The binder covered a surface of strands, short helical stretches and loops, where a largely nonpolar patch lay between charged residues. This surface belonged to the general stress protein FMN-binding split barrel domain-containing protein from Propionibacteriaceae.

Target sequence, possibly a single domain of the protein: MSDQSNAESLNTDERVEADKQAIAEVVERARIAIVTTIAADGSLVSRPLAVQSRAFDGDLYFFSPDPSDKTDQVRRNPAVNVAIESRGDYLSIAGTATITKDRALIDDLWNAGAQAWFERGQDDPSVALIKVHAESAELQSTDTPKIIAMAKYAKAMITKDQPDVGDKTRVDL

Starting minibinder, 82 residues long: GMSLAERILQAYEDAEEESGGHDFEVLVRSAASRLEELEGPGAARRFEAVAEFVADLPSLPLRFWYLEEFFTDVAEPAARRE

In the starting model, binder helix 4 laid L62, W65 and Y66 across the target's strands, while Y66, E69, F70 and D73 gathered around target W117. Binder helix 3 met the same tryptophan through R46 and V50, and the loop after it reached target R31. Every gain, loss or lack of change described here was estimated by computation rather than measured, as was every structure. The starting design served as the initial lead.

The first mutant, E16D with G42D, left predicted binding about the same. Neither position, in binder helices 1 and 3, touched the target consistently before or after. Binder R46 stopped resting against target A116 at no evident cost, and the swaps were not kept.

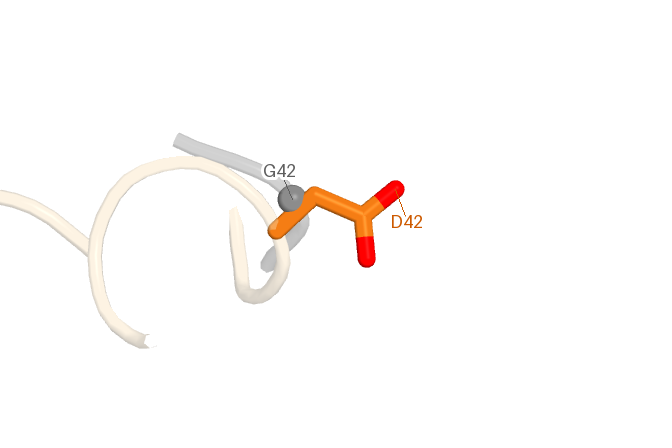
Binder swap G42D, with the old side chain gray and the new one orange; target residues, blue in these close-ups, are too distant to appear here. The close-ups each come from a single predicted structure, whose polar contacts are dashed; the discussion ignores those that don't recur across predictions.

Combining R46I, F53I and Y66W was predicted to impair binding severely, and no reliable complex emerged. In the current lead, R46 hydrogen-bonded to the backbone of target A116 and W117, F53 lay against target A50, and Y66 sat among target I32, P48, L49, A50 and W117. An isoleucine side chain cannot donate hydrogen bonds, and tryptophan may have crowded the tyrosine's site, but the effects could not be separated.

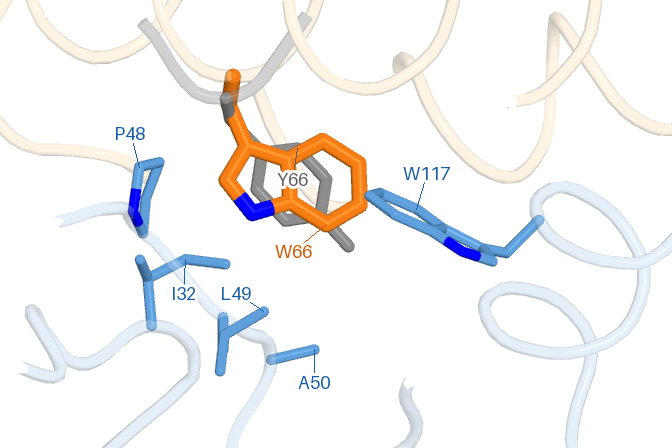
Binder swap Y66W with target I32, P48, L49, A50 and W117.

With E69W and F70V in helix 4, the modelled interaction became much weaker and the binder's placement uncertain. Binder E69 had formed a salt bridge with target K70, and both original residues had touched target W117. Losing the charge, losing the phenyl ring or adding bulk at position 69 could each have contributed.

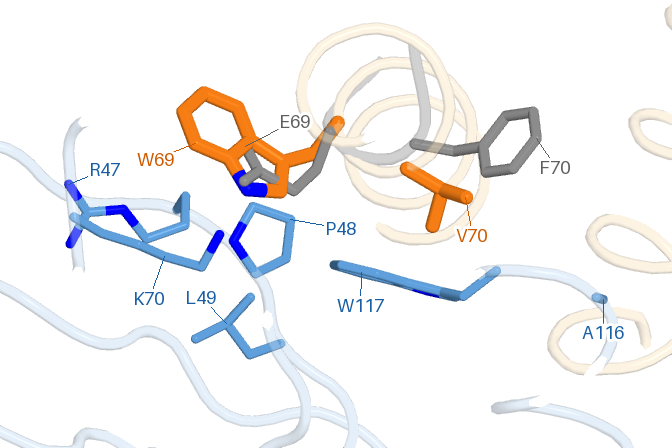
Binder swaps E69W and F70V near target R47, P48, K70 and W117.

The mutant carrying L57F, Y66G and E76N greatly underperformed in silico and could not be placed with confidence. Binder loop residue L57 had leaned on target R31, and E76 in helix 4 had hydrogen-bonded to the backbone of target D69. Glycine at 66 removed a whole ring from the nonpolar patch, a plausible cause, though not an isolated one.

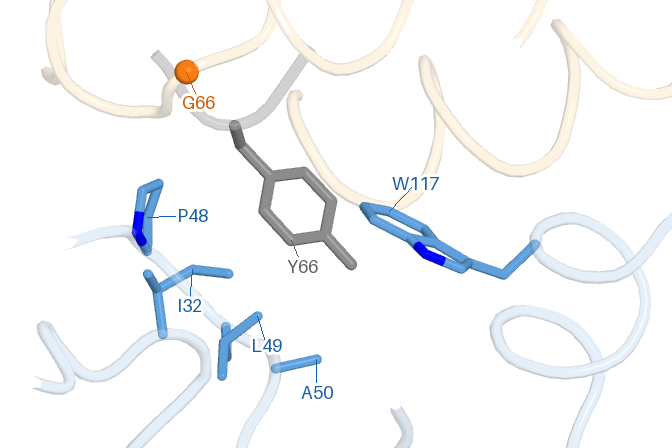
Binder swap Y66G with target I32, P48, L49, A50 and W117.

Y66F, F70R and R80Y together were predicted to diminish binding sharply, leaving no dependable binding geometry. Phenylalanine kept the ring at 66 but lacked the hydroxyl, and arginine put a charge where F70 had met target W117. Tyrosine at 80, near the end of helix 4, could not reproduce the arginine's salt bridges with target D69 and D72. Any of these might have mattered.

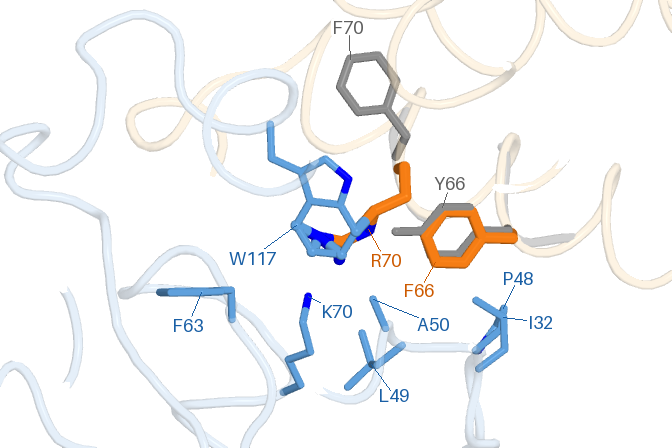
Binder swaps Y66F and F70R among target I32, P48, L49, F63, K70 and W117.

Pairing R46D with L57V made the modelled interaction far weaker, and the new contacts could not be trusted. Aspartate cannot donate arginine's hydrogen bonds to the target backbone and might have been repelled by target E119. Valine also shortened the side chain that had reached target R31.

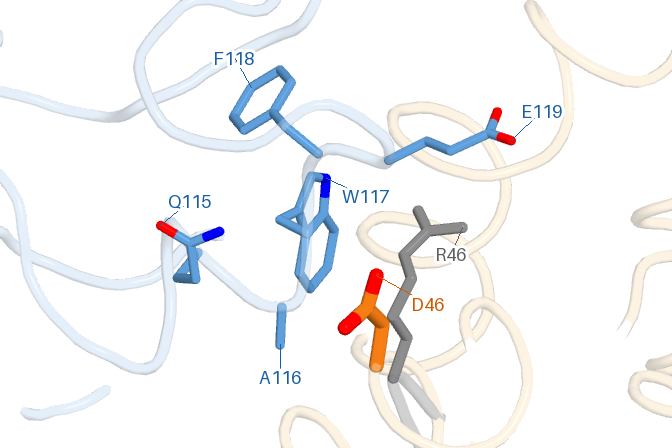
Binder swap R46D beside target Q115, A116, W117, F118 and E119.

D56S with Y66H was predicted to impair binding greatly, and the binder found no well-defined position. Serine lacked the charge behind the salt bridge from binder loop residue D56 to target R31. Histidine, smaller and more polar than tyrosine, may have been a poor match for the patch around target P48 and L49.

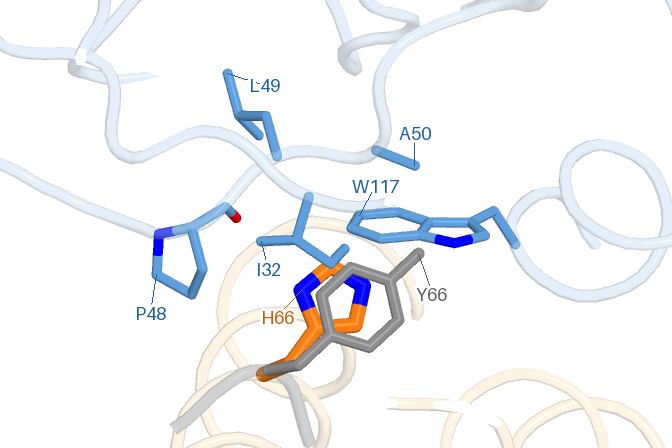
Binder swap Y66H with target I32, P48, L49, A50 and W117.

The F53M and D73N mutant underperformed in silico. Methionine preserved the backbone hydrogen bond from helix 3 to target R31 but touched target G113 instead of A50. Asparagine still lay against target P65 and W117, yet it lost the hydrogen bond to W117 and reduced the salt bridge with target K70 to a hydrogen bond. Binder Y66 gained a hydrogen bond to target W117, which apparently did not offset these changes and looser packing by binder R46 and V50.

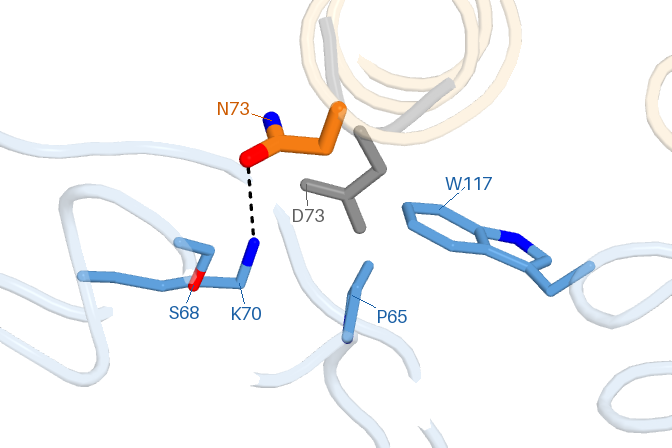
Binder swap D73N with target P65, S68, K70 and W117.

When D73N came with W65F, the modelled interaction again got weaker. The smaller ring at 65 retained contact with target I34 and P48 but no longer reached R47. The contact changes at binder positions 46, 50, 66 and 73 matched those of the previous mutant, which pointed to the shared loss of the aspartate without proving it responsible.

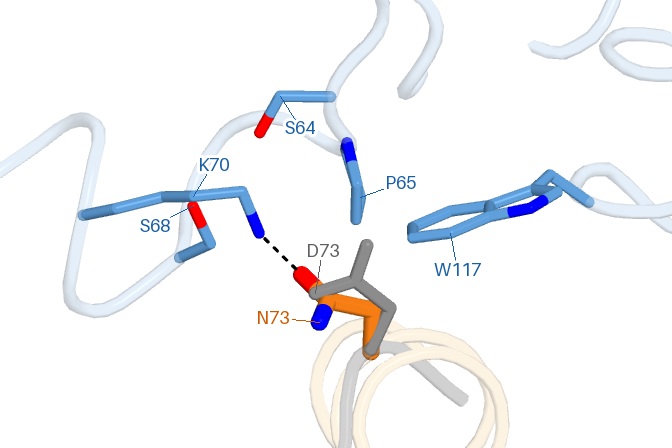
Binder swap D73N with target S64, P65, S68, K70 and W117.

A31L, G42N and F71T were together predicted to improve binding. Positions 31 in helix 2 and 71 in helix 4 made no lasting contact with the target in either design, and the new N42 only grazed target E119. The contacts therefore did little to explain the gain, although an effect on the binder's own helix packing was possible. This mutant became the current lead, and all three swaps were carried forward.

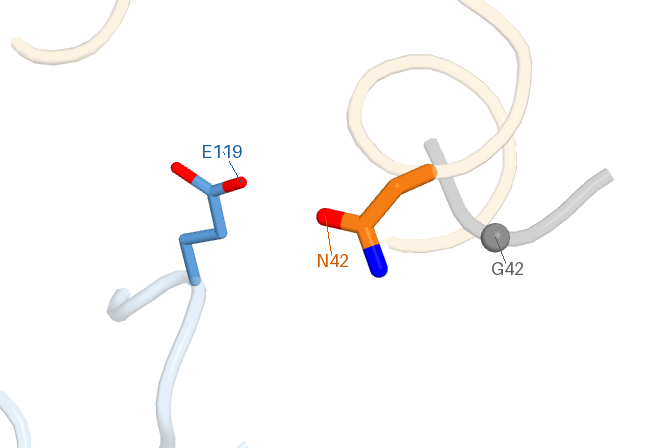
Binder swap G42N near target E119.

On that background, F70H with E76K was predicted to diminish binding markedly. Lysine replaced a like-charge pairing with target D69 by salt bridges to target D69 and D72, and histidine touched target L49 and W117. However, binder R46 gave up its hydrogen bonds to the target backbone for a salt bridge with target E119, and binder V50 lost contact with target W117. The rearrangement along helix 3 may have cost more than the new charge pairs supplied.

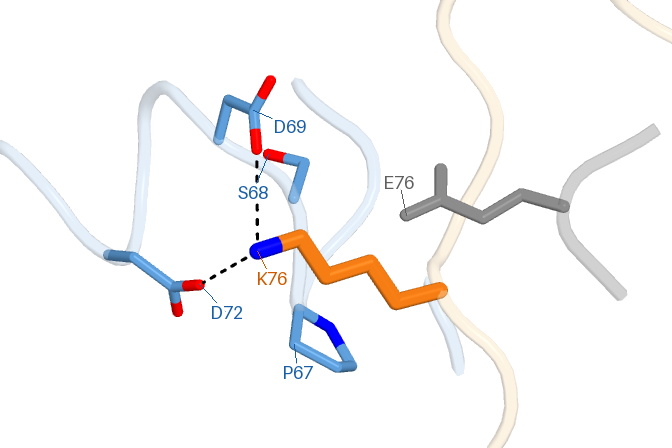
Binder swap E76K with target P67, S68, D69 and D72.

A mutant with N42Q, Y66N and R80M heavily underperformed the current lead in silico, yielding no credible arrangement of the two chains. Position 42 had been peripheral, so the likelier causes were a small polar residue in place of the ring at 66 and the loss of the positive charge facing target D69 and D72.

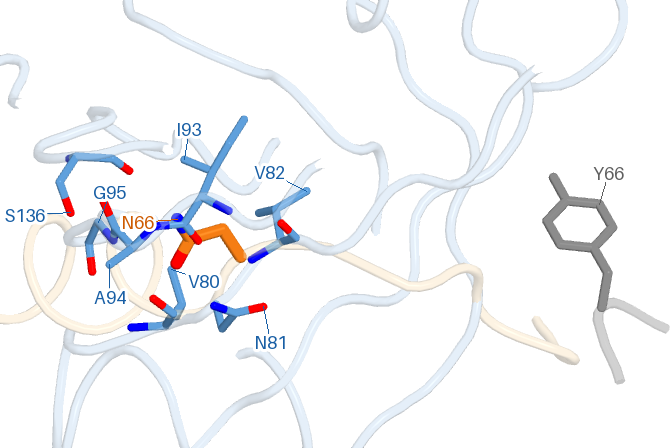
Binder swap Y66N, drawn with target V80, N81, V82, I93, A94, G95 and S136.

After the swaps D56E, F70S and D73H, the modelled interaction was much weaker and its geometry unresolved. Glutamate conserved the charge that had faced target R31. Serine and histidine, by contrast, removed a ring and a carboxylate that had both engaged target W117, and probably disturbed that part of the interface.

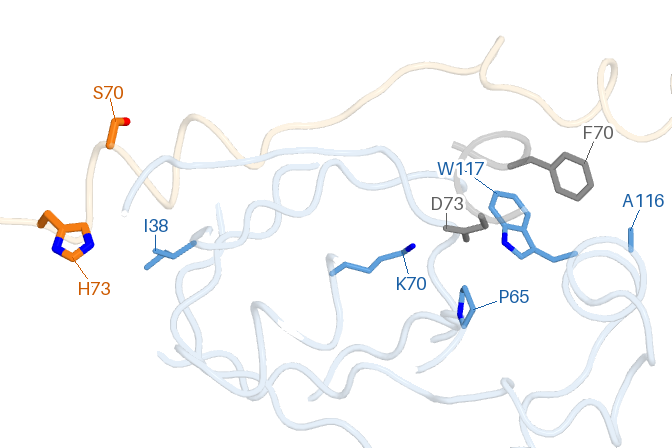
Binder swaps D73H and F70S with target I38, P65, K70, A116 and W117.

For R46V with L57I, the prediction was severely impaired binding, with no reliable placement. Valine offered neither the reach nor the hydrogen-bond donors that arginine had presented to target A116 and W117. The isoleucine swap was chemically milder, but its different branching beside target R31 could also have counted.

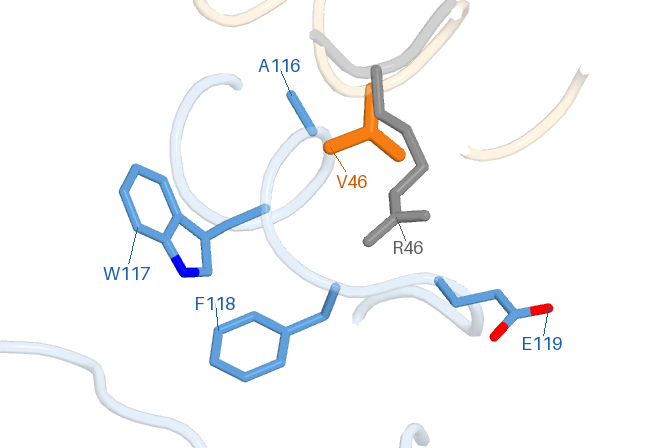
Binder swap R46V beside target A116, W117, F118 and E119.

Introducing V50N, D73Q and E76H weakened the modelled interaction. Asparagine exchanged valine's nonpolar contact with target A116 and W117 for hydrogen bonds, and histidine hydrogen-bonded to target D69. Glutamine at 73 lost both the salt bridge to target K70 and the hydrogen bond to W117. Binder R46 also lost its bond to target A116, and binder R80 its packing against target P67 and S68. The added hydrogen bonds seemed insufficient compensation.

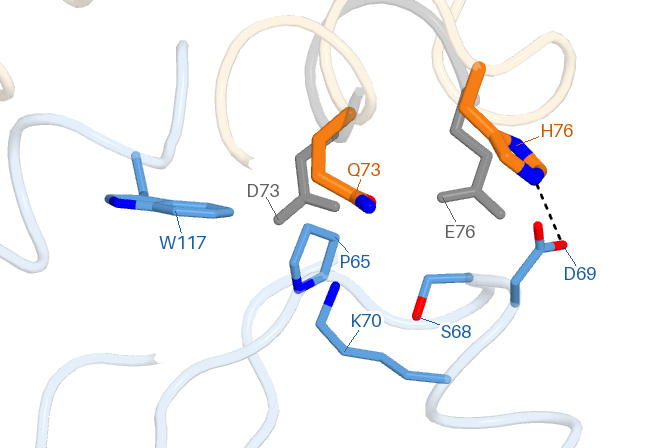
Binder swaps D73Q and E76H with target P65, S68, D69, K70 and W117.

The combination of N42M, R46K and D56E was predicted to diminish binding greatly, although every charge was conserved. Lysine still touched target E119 but made none of arginine's backbone hydrogen bonds. Glutamate merely brushed target R31, methionine had no persistent partner, and binder V50 and D73 lost interactions with target W117. Side-chain length and shape thus appeared to matter beyond charge at 46, 56 or both.

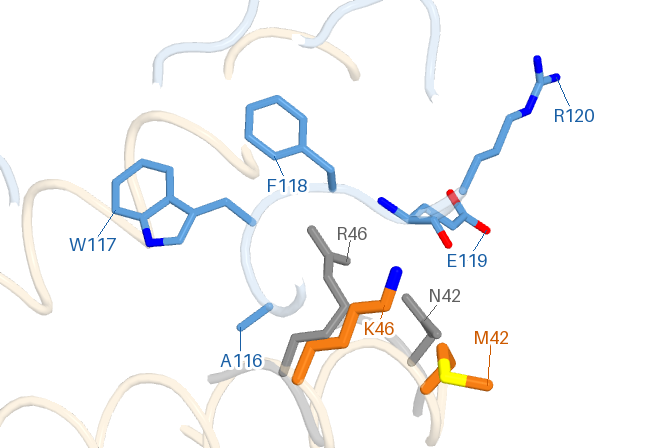
Binder swaps R46K and N42M with target A116, W117, F118, E119 and R120.

The combination of E37A and P58D was predicted to boost binding greatly. Neither position 37 in helix 2 nor position 58 in the loop before helix 4 held a stable contact with the target, before or after. Direct contacts thus left the gain unexplained, though alanine's preference for helices or a change in loop geometry might have helped. Both swaps were kept, and this mutant became the current lead.

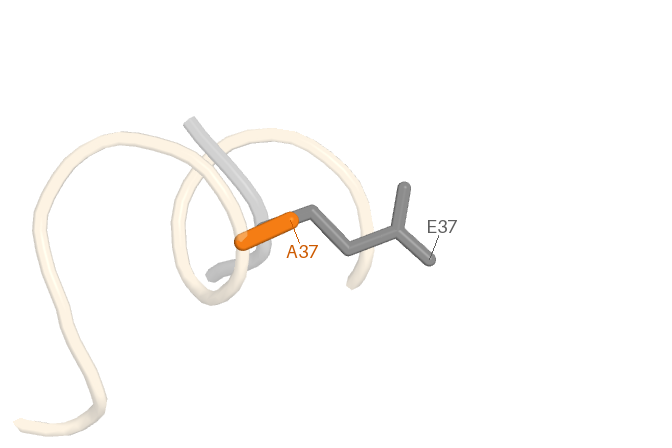
Binder swap E37A, with no target residue near enough to be drawn.

With A49S, L57Y and D73E added, the modelled interaction became far weaker and no trustworthy complex was obtained. Binder A49, in helix 3, had only skimmed target A116. Tyrosine may have been too bulky beside target R31, or the longer glutamate may have misplaced the carboxylate that had engaged target K70 and W117.

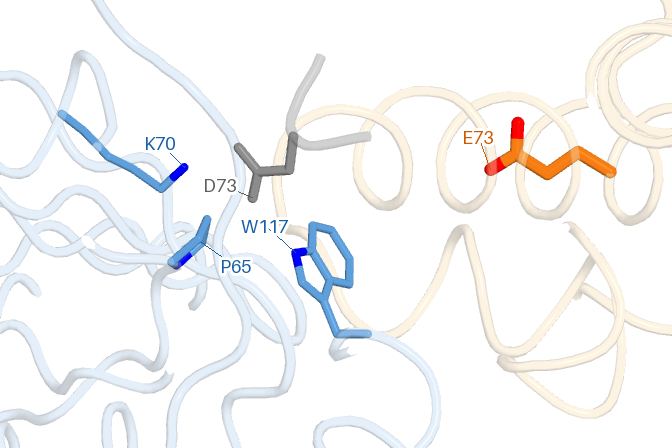
Binder swap D73E with target P65, K70 and W117.

The best design overall carried A31L, E37A, G42N, P58D and F71T. It far outperformed the starting design in silico, with a confidently predicted interface whose main contact residues were all unchanged.

Final sequence: GMSLAERILQAYEDAEEESGGHDFEVLVRSLASRLEALEGPNAARRFEAVAEFVADLDSLPLRFWYLEEFTTDVAEPAARRE

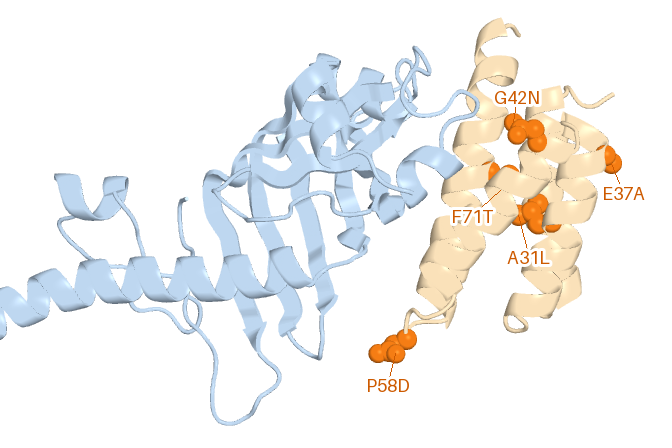
The whole final complex, with the target pale blue, the binder pale orange and the side chains that differ from the start shown as orange spheres.

Taken together, the predictions favored a binder that surrounded target W117 and covered the neighboring strands. That meant aromatic side chains at binder W65, Y66 and F70, supported by nonpolar V50, F53, L57 and L62. It also meant an arginine at 46 to hydrogen-bond with the target backbone, and a short acidic side chain at 73 to engage both K70 and W117 of the target. Complementary charges completed the site, with binder D56 facing target R31, binder E69 facing target K70, and binder R80 facing target D69 and D72.

The predictions disfavored every mutant that replaced binder R46, L57, Y66, F70 or D73, even with a similar residue, although swaps always came in groups and individual blame remained an inference. They also argued against gaining new polar contacts at the expense of those around target W117. The modelled improvements came from preserving that arrangement and varying positions at or beyond its edge.